Researcher: The target is an acetyltransferase from Fructobacillus, and the binder is a 64-residue minibinder.

Target sequence: MNIRQATIEDAAAIHALAMAAFGRDQVPLTLIEQQLNFGRVTYLVMEDFSAFLSYRQTLDEVDLSFVAVKPNAQGKGLGQSLLQAMLAQLQDVTVYLEVAENNQVARHLYEKAGFQIYARREKYYHDGQTAIMMEKSL

Starting binder: LKPRMNPGTFEYLLTRFERALKFFLKMRDKIRSGKGEGGDEEKLQILAEALIDIFNDMYEPPDQ

This is the structural model for those sequences.
Amino acid sequence: MNIRQATIEDAAAIHALAMAAFGRDQVPLTLIEQQLNFGRVTYLVMEDFSAFLSYRQTLDEVDLSFVAVKPNAQGKGLGQSLLQAMLAQLQDVTVYLEVAENNQVARHLYEKAGFQIYARREKYYHDGQTAIMMEKSL
Amino acid sequence: LKPRMNPGTFEYLLTRFERALKFFLKMRDKIRSGKGEGGDEEKLQILAEALIDIFNDMYEPPDQ
Repeated sequence: MNIRQATIEDAAAIHALAMAAFGRDQVPLTLIEQQLNFGRVTYLVMEDFSAFLSYRQTLDEVDLSFVAVKPNAQGKGLGQSLLQAMLAQLQDVTVYLEVAENNQVARHLYEKAGFQIYARREKYYHDGQTAIMMEKSL
Repeated sequence: LKPRMNPGTFEYLLTRFERALKFFLKMRDKIRSGKGEGGDEEKLQILAEALIDIFNDMYEPPDQ
């Protein structure tokens, strides 16, 4: 299963993937297009568009934005594969992310990858959930 | 200015903006205190560009 960096031609496929994975328009097409055209955001995709990950690097800081896996492709370690591919390309940075407090699967994935909790932010998400803020230094 | 996205995704981008702003201000203070190093002004510019990029992710351009 090959992972590659996305280009603007992939924006619609990424948007469809995100709609399927999140069940709502969490990552709008206009945002994806803006980030791929003009932003310094990297999208890593599985070649079959079963999953993607996006991140932004500014100097020695990296923000992991989204990790999405289509429902019919979940349980196959694709999130872990994308995360490891991103981490393998980075050196001398700190990676930051947010995850919902009740998302135990994602929290476990990040903990296994060596991320540590550094803060909690109550009422961070639209539905009022707390975000667990995690970091990993490379 | 018109937000490009729903409130939840907006909050995620605002968090990135806040972090980038913190680093921008920290770098500015380093330079102002006389402790600046070669390349620090370029880093400040890169941080300013990141703030602009994140802002443009949050909002549509005003002259449409």

What is the site like?

Modeller: It spans target strands, helices and loops, mixing charged and hydrophobic side chains. The binder meets it with an N-terminal loop and two helices. All structures and binding changes here are computed predictions, not measurements. Each round compares one substitution with the template, the best design so far.

Researcher: Binder Glu18, in the first helix, forms a salt bridge with target Arg121. Does p.Glu18Asp do anything to binding at all?

Modeller: Not really, it's predicted to be neutral. The shorter aspartate hardly reaches Arg121, which suggests that bridge is dispensable.

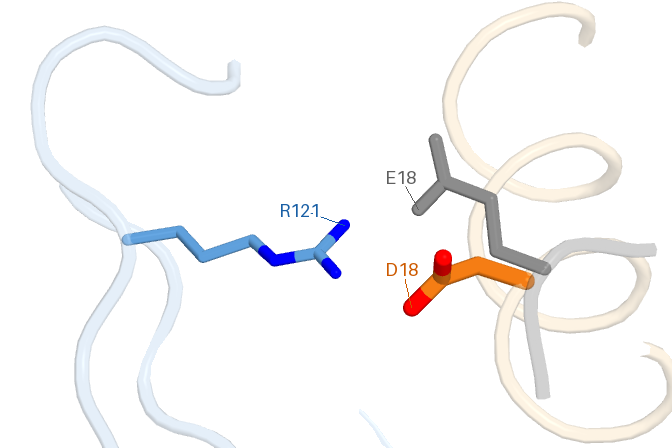
The p.Glu18Asp substitution near target Arg121, with the old side chain gray, the new one orange and target residues blue. Each close-up shows one of several predicted models, with close polar atoms joined by dashes; the text goes by what most predictions agree on, which may be fewer bonds.

Researcher: Binder Asp53, in the second helix, pairs with target Arg40. Does p.Asp53Arg weaken or strengthen the association?

Modeller: It weakens the predicted association, and no reliable pose emerges. Arginine probably replaces attraction to Arg40 with repulsion.

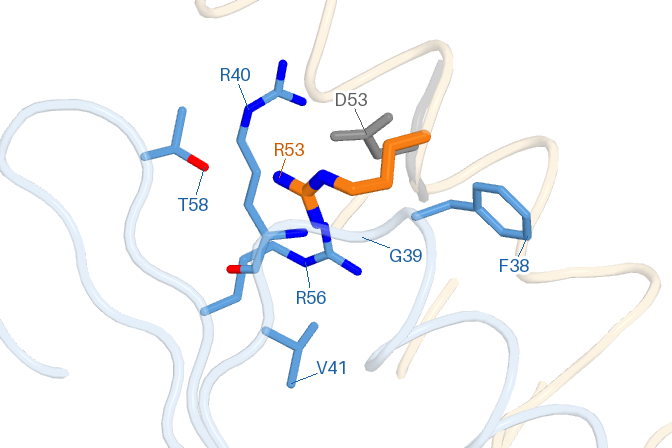
The p.Asp53Arg variant laid onto the template's pose, near target Arg40 and Arg56.

Researcher: Binder Arg16, in the first helix, bridges to target Asp63 and Glu98 and hydrogen-bonds to the Leu64 backbone. Is p.Arg16Leu likely to hurt?

Modeller: No, the predicted interaction stays about the same. Leucine keeps only the packing against Asp63, but a new bridge from binder Arg19 to target Glu61 may compensate.

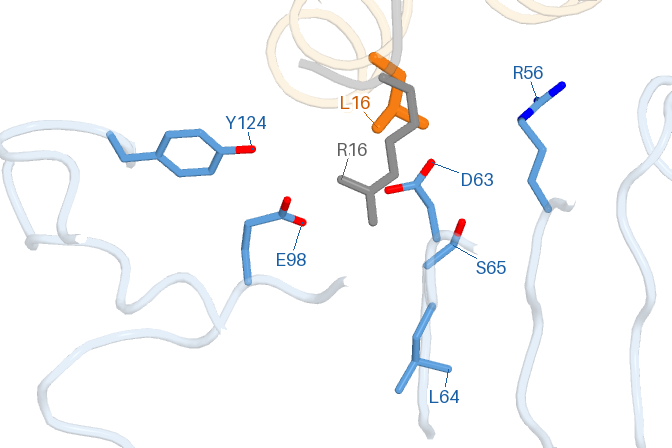
The p.Arg16Leu substitution near target Asp63, Leu64 and Glu98.

Researcher: Binder Lys43, in the second helix, rests against target Leu59. Would p.Lys43Leu bind better or worse than the template?

Modeller: Worse; predicted binding drops. The binder can't be placed with confidence, so contacts offer no explanation.

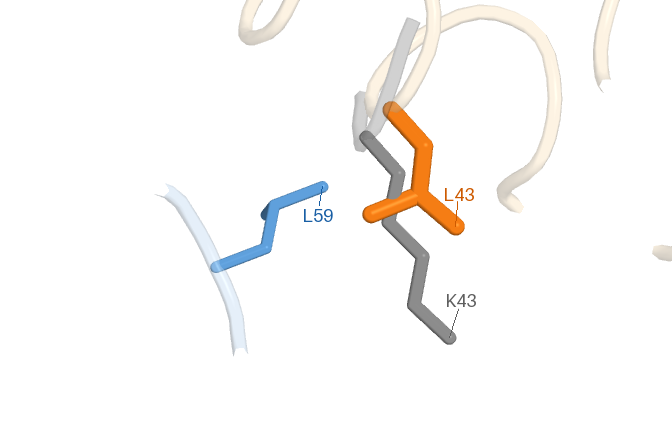
The p.Lys43Leu substitution beside target Leu59.

Researcher: Binder Phe23, in the first helix, lies against target Glu61. Does p.Phe23Ile change anything?

Modeller: Not really, modelled binding is similar. Isoleucine also touches Glu61, and presumably neither hydrophobic side chain offers much to a carboxylate.

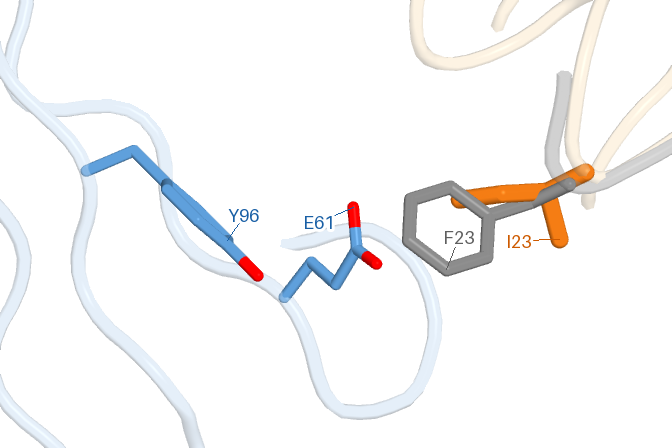
The p.Phe23Ile substitution near target Glu61 and Tyr96.

Researcher: Binder Tyr12, in the first helix, sits on target Ser65 and Phe66, hydrogen-bonding to the serine. Does p.Tyr12Met weaken or strengthen the association?

Modeller: It strengthens it greatly in the prediction, and this variant becomes the template. Methionine keeps both packing contacts without the hydrogen bond. Binder Glu11 now touches target Tyr124, and binder Arg19 trades target Glu98 for Glu61. A slender, flexible side chain may fit this strand better than a rigid ring, letting the helix settle.

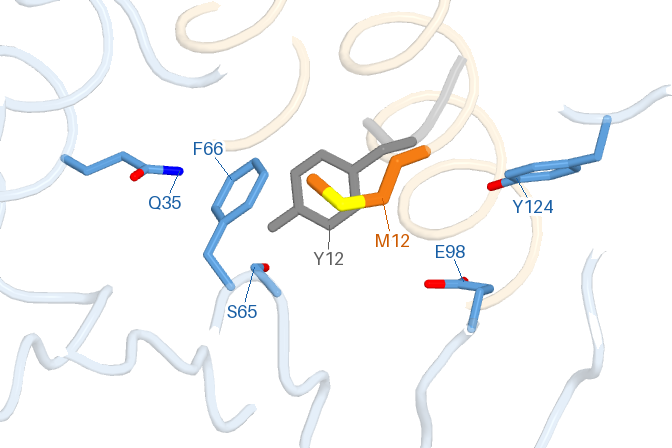
The p.Tyr12Met substitution near target Ser65 and Phe66.

Researcher: Binder Asp53 still bridges to target Arg40. Is p.Asp53Phe likely to hurt?

Modeller: Yes, it's expected to weaken binding. The ring lies against target Phe38 and Arg40, but that apparently can't replace the charge pair.

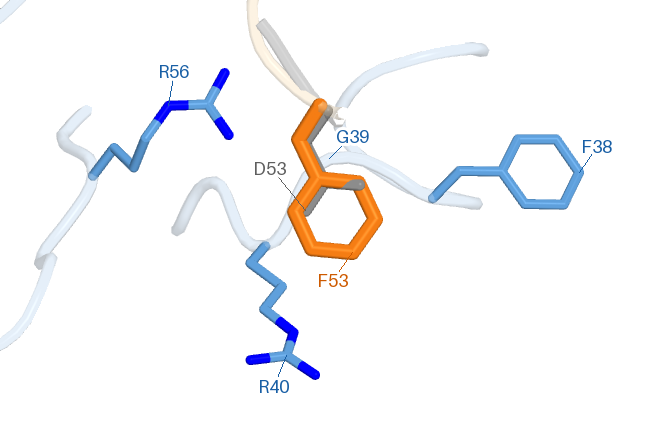
The p.Asp53Phe substitution near target Phe38 and Arg40.

Researcher: Binder Arg19, in the first helix, bridges to target Glu61 and Asp63 and touches Tyr96. I'm considering ordering p.Arg19Tyr. Does it bind better or worse?

Modeller: Neither, the prediction is about the same. Tyrosine exchanges those contacts for a hydrogen bond to target Tyr118, perhaps an even trade. The template keeps arginine.

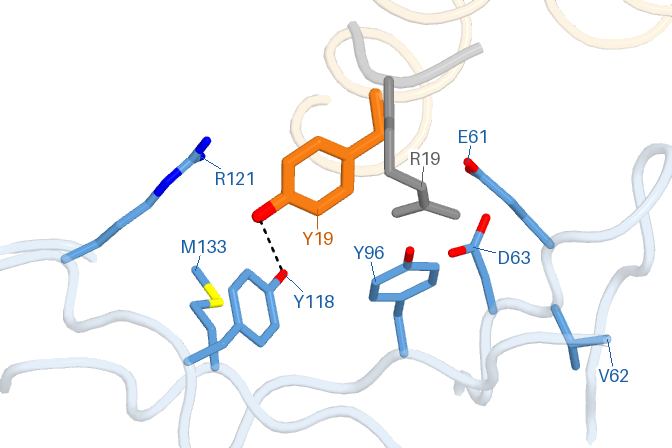
The p.Arg19Tyr substitution near target Glu61, Asp63, Tyr96 and Tyr118.

Researcher: Binder Arg16 engages target Asp63, Glu98 and the Leu64 backbone. Does p.Arg16Lys affect binding?

Modeller: Not appreciably, as modelled. Lysine preserves both bridges and the backbone hydrogen bond, as might be expected of another long, positive side chain.

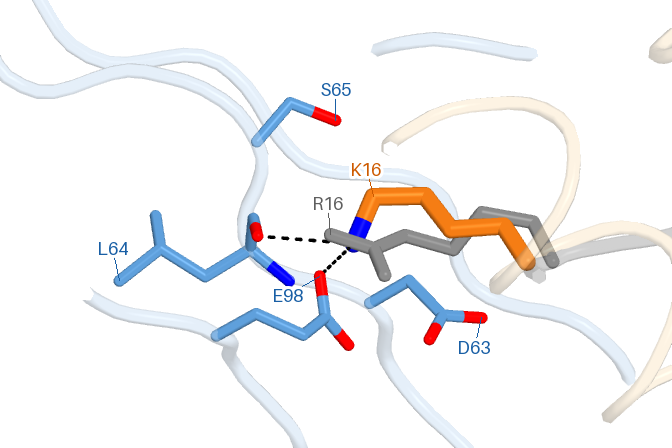
The p.Arg16Lys substitution near target Asp63, Leu64 and Glu98.

Researcher: Binder Pro7 begins the first helix, against target His126. Does p.Pro7Glu weaken or strengthen the association?

Modeller: It's predicted to do neither. Glutamate also rests on His126, so that contact doesn't seem to require proline's ring.

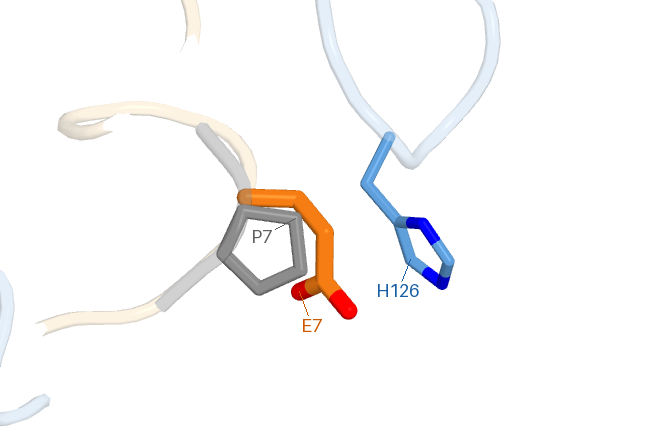
The p.Pro7Glu substitution beside target His126.

Researcher: Is p.Asp53Leu, replacing the binder aspartate paired with target Arg40, likely to hurt?

Modeller: Yes, computed binding falls. Leucine contacts target Gly39 and Arg40, but although it resembles aspartate in shape, it has no charge. The missing salt bridge is the likely cost.

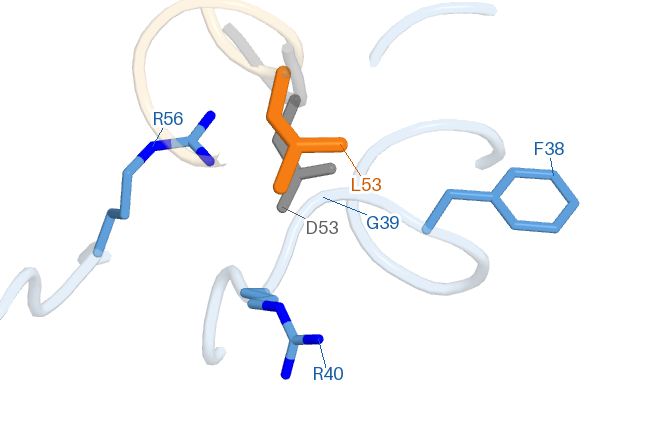
The p.Asp53Leu substitution near target Gly39 and Arg40.

Researcher: Binder Asp57, in the second helix, touches target Leu31, hydrogen-bonds to Gln35 and bridges to Arg56. Would p.Asp57Ala bind better or worse?

Modeller: Worse, by the prediction. Alanine only grazes target Leu31 and Gln34. Losing the carboxylate removes both polar interactions, which probably explains the drop.

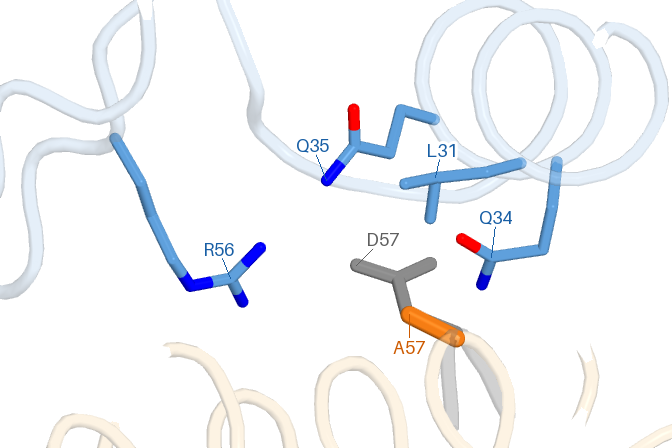
The p.Asp57Ala substitution near target Leu31, Gln35 and Arg56.

Researcher: Binder Leu47, in the second helix, packs against target Leu59. Does p.Leu47Phe do anything to binding?

Modeller: Yes, it sharply weakens predicted binding. The ring touches target Thr58, Leu59 and Glu61, but the binder shifts, and its Arg4 and Met5 lose target Gln34 and Pro28, respectively. The extra bulk may unseat distant parts of the interface.

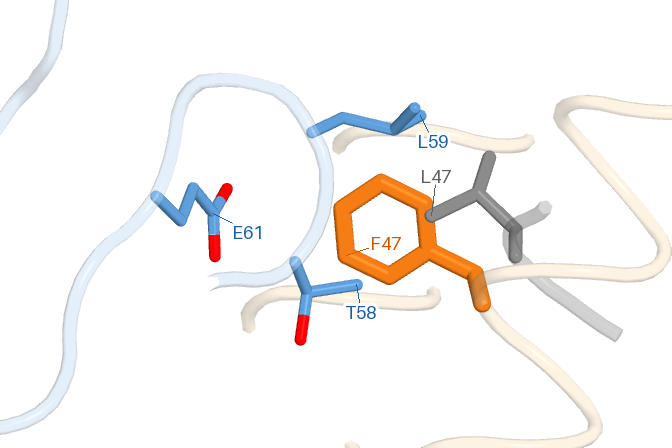
The p.Leu47Phe substitution near target Thr58, Leu59 and Glu61.

Researcher: Binder Asn6, in the N-terminal loop, hydrogen-bonds to the backbone of target Asp25. Does p.Asn6Arg weaken or strengthen the association?

Modeller: It weakens the modelled association. Arginine merely brushes target Asp25, Gln26 and Pro28, while binder Arg4 loses target Gln34. A short amide seems better sized for bonding to this loop.

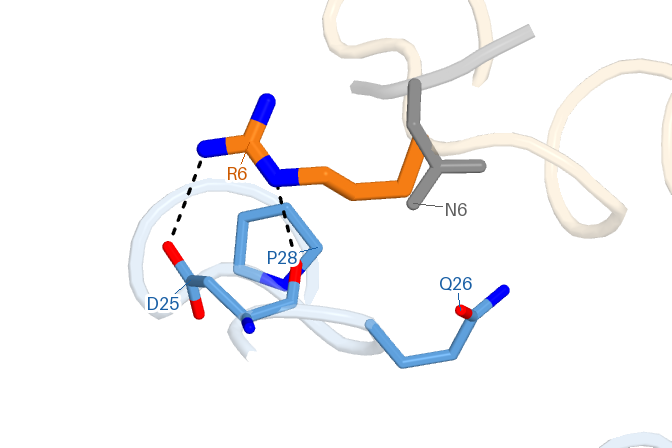
The p.Asn6Arg substitution near target Asp25, Gln26 and Pro28.

Researcher: Back at binder Asp57, which contacts target Leu31, Gln35 and Arg56, is p.Asp57Leu likely to hurt?

Modeller: Yes, the predicted loss is large, and the pose is too uncertain to describe. Like alanine, leucine can't make the polar interactions, and it may also crowd the former partners.

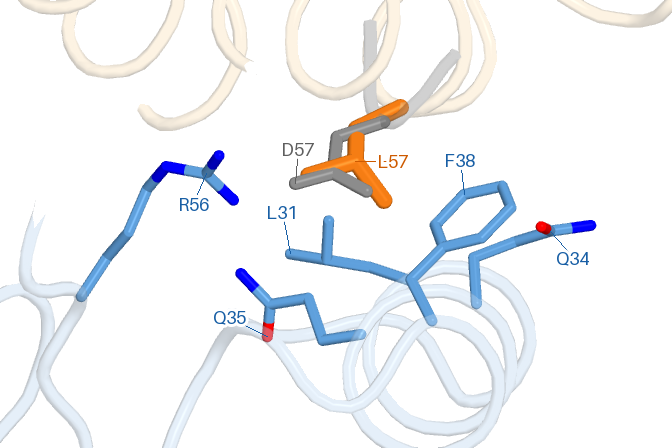
The p.Asp57Leu substitution near target Leu31, Gln35 and Arg56.

Researcher: Binder Phe23 currently lies against target Leu59 and Glu61. If I order p.Phe23Arg, should I expect better or worse binding?

Modeller: Better; predicted binding improves, and Arg23 joins Met12 in the template. Arginine bridges to target Asp60 and Glu61 and hydrogen-bonds to the Thr58 backbone. Its charge probably complements this acidic turn as phenylalanine and isoleucine cannot.

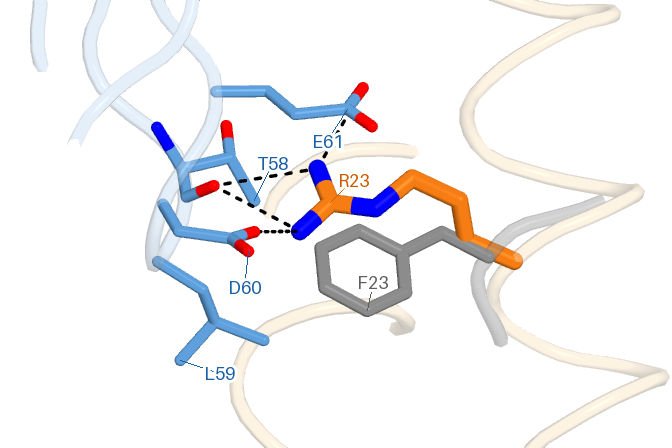
The p.Phe23Arg substitution near target Thr58, Asp60 and Glu61.

Researcher: Binder Arg16 now touches target Asp63, bridges to Glu98 and hydrogen-bonds to Leu64 and Ser65. Does p.Arg16Asn make any difference?

Modeller: Not really, it's computed to be neutral. Asparagine retains only the Asp63 contact. Together with the leucine result, this suggests arginine's polar network brings little net benefit, perhaps because those groups must shed water to pair.

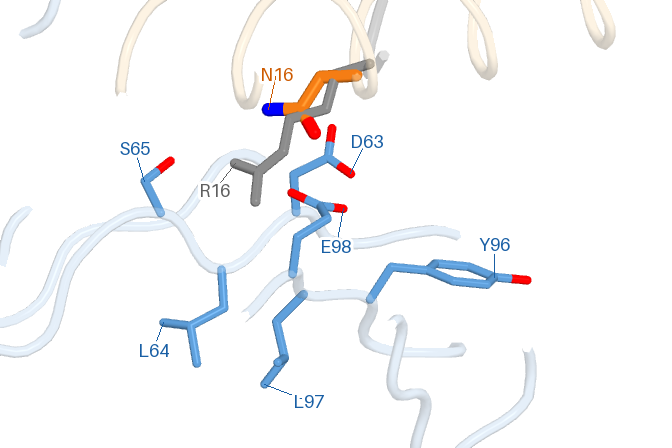
The p.Arg16Asn substitution near target Asp63, Ser65 and Glu98.

Researcher: Binder Lys43 still leans on target Leu59. Does p.Lys43Val weaken or strengthen the association?

Modeller: It's predicted to weaken it. Valine keeps the Leu59 contact, but binder Arg23 loses its hydrogen bond to target Thr58. Since leucine also does worse, without Arg23 present, lysine's reach or charge may matter; the contacts don't settle it.

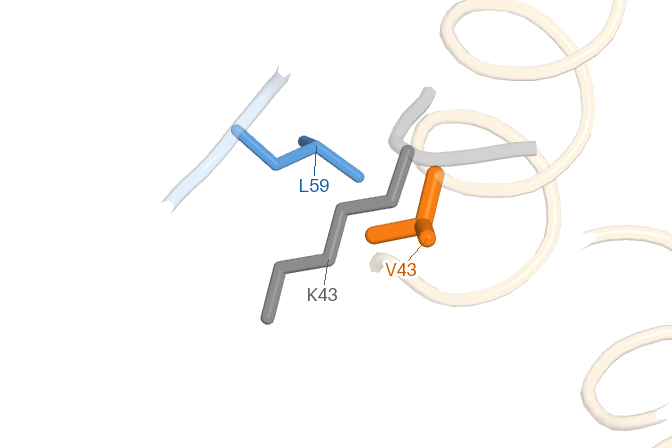
The p.Lys43Val substitution beside target Leu59.

Researcher: Binder Gly8, early in the first helix, scarcely contacts target His126. Is p.Gly8Asp likely to hurt?

Modeller: No, it's predicted to help, and it enters the template. Aspartate bridges to target Arg24, packs against Tyr125 and hydrogen-bonds to the His126 backbone. It probably helps by engaging two target loops where glycine has no side chain to offer.

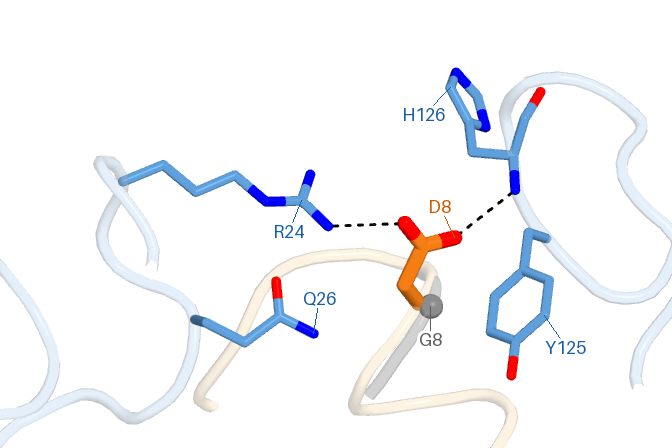
The p.Gly8Asp substitution near target Arg24, Tyr125 and His126.

Researcher: Which design ranks highest overall?

Modeller: The one combining p.Gly8Asp, p.Tyr12Met and p.Phe23Arg. It has a confidently modelled interface and is predicted to bind far better than the start.

Its sequence: LKPRMNPDTFEMLLTRFERALKRFLKMRDKIRSGKGEGGDEEKLQILAEALIDIFNDMYEPPDQ

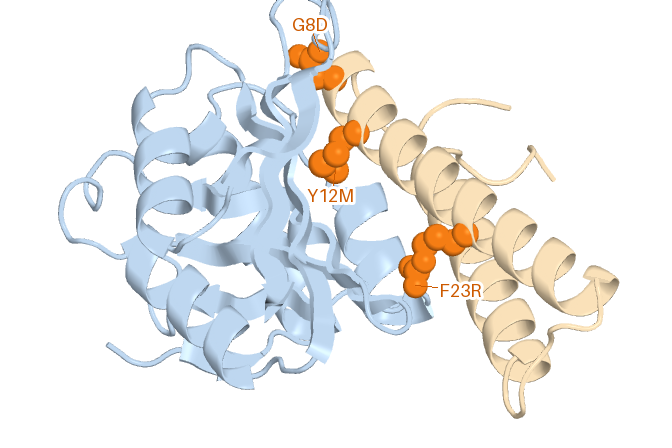
The whole final complex, with the target pale blue, the binder pale orange and the side chains that differ from the start as orange spheres.

Researcher: So what does this target want from a binder?

Modeller: On the binder's first helix, the predictions favor methionine over tyrosine at position 12, against target Ser65 and Phe66. They also favor matched charges on either side: Asp8 facing target Arg24, and Arg23 facing target Asp60 and Glu61. On the second helix, they favor keeping Asp53 for target Arg40, Asp57 for target Gln35 and Arg56, and Lys43 and Leu47 against target Leu59. The binder's loop does better with the short, polar Asn6.

They argue against removing the acid at binder position 53 or 57, putting a ring at 47, using leucine or valine at 43, or placing arginine at 6. Positions 7, 16, 18 and 19 tolerate the substitutions tried, so a salt bridge in a model doesn't by itself show that a residue carries the interface.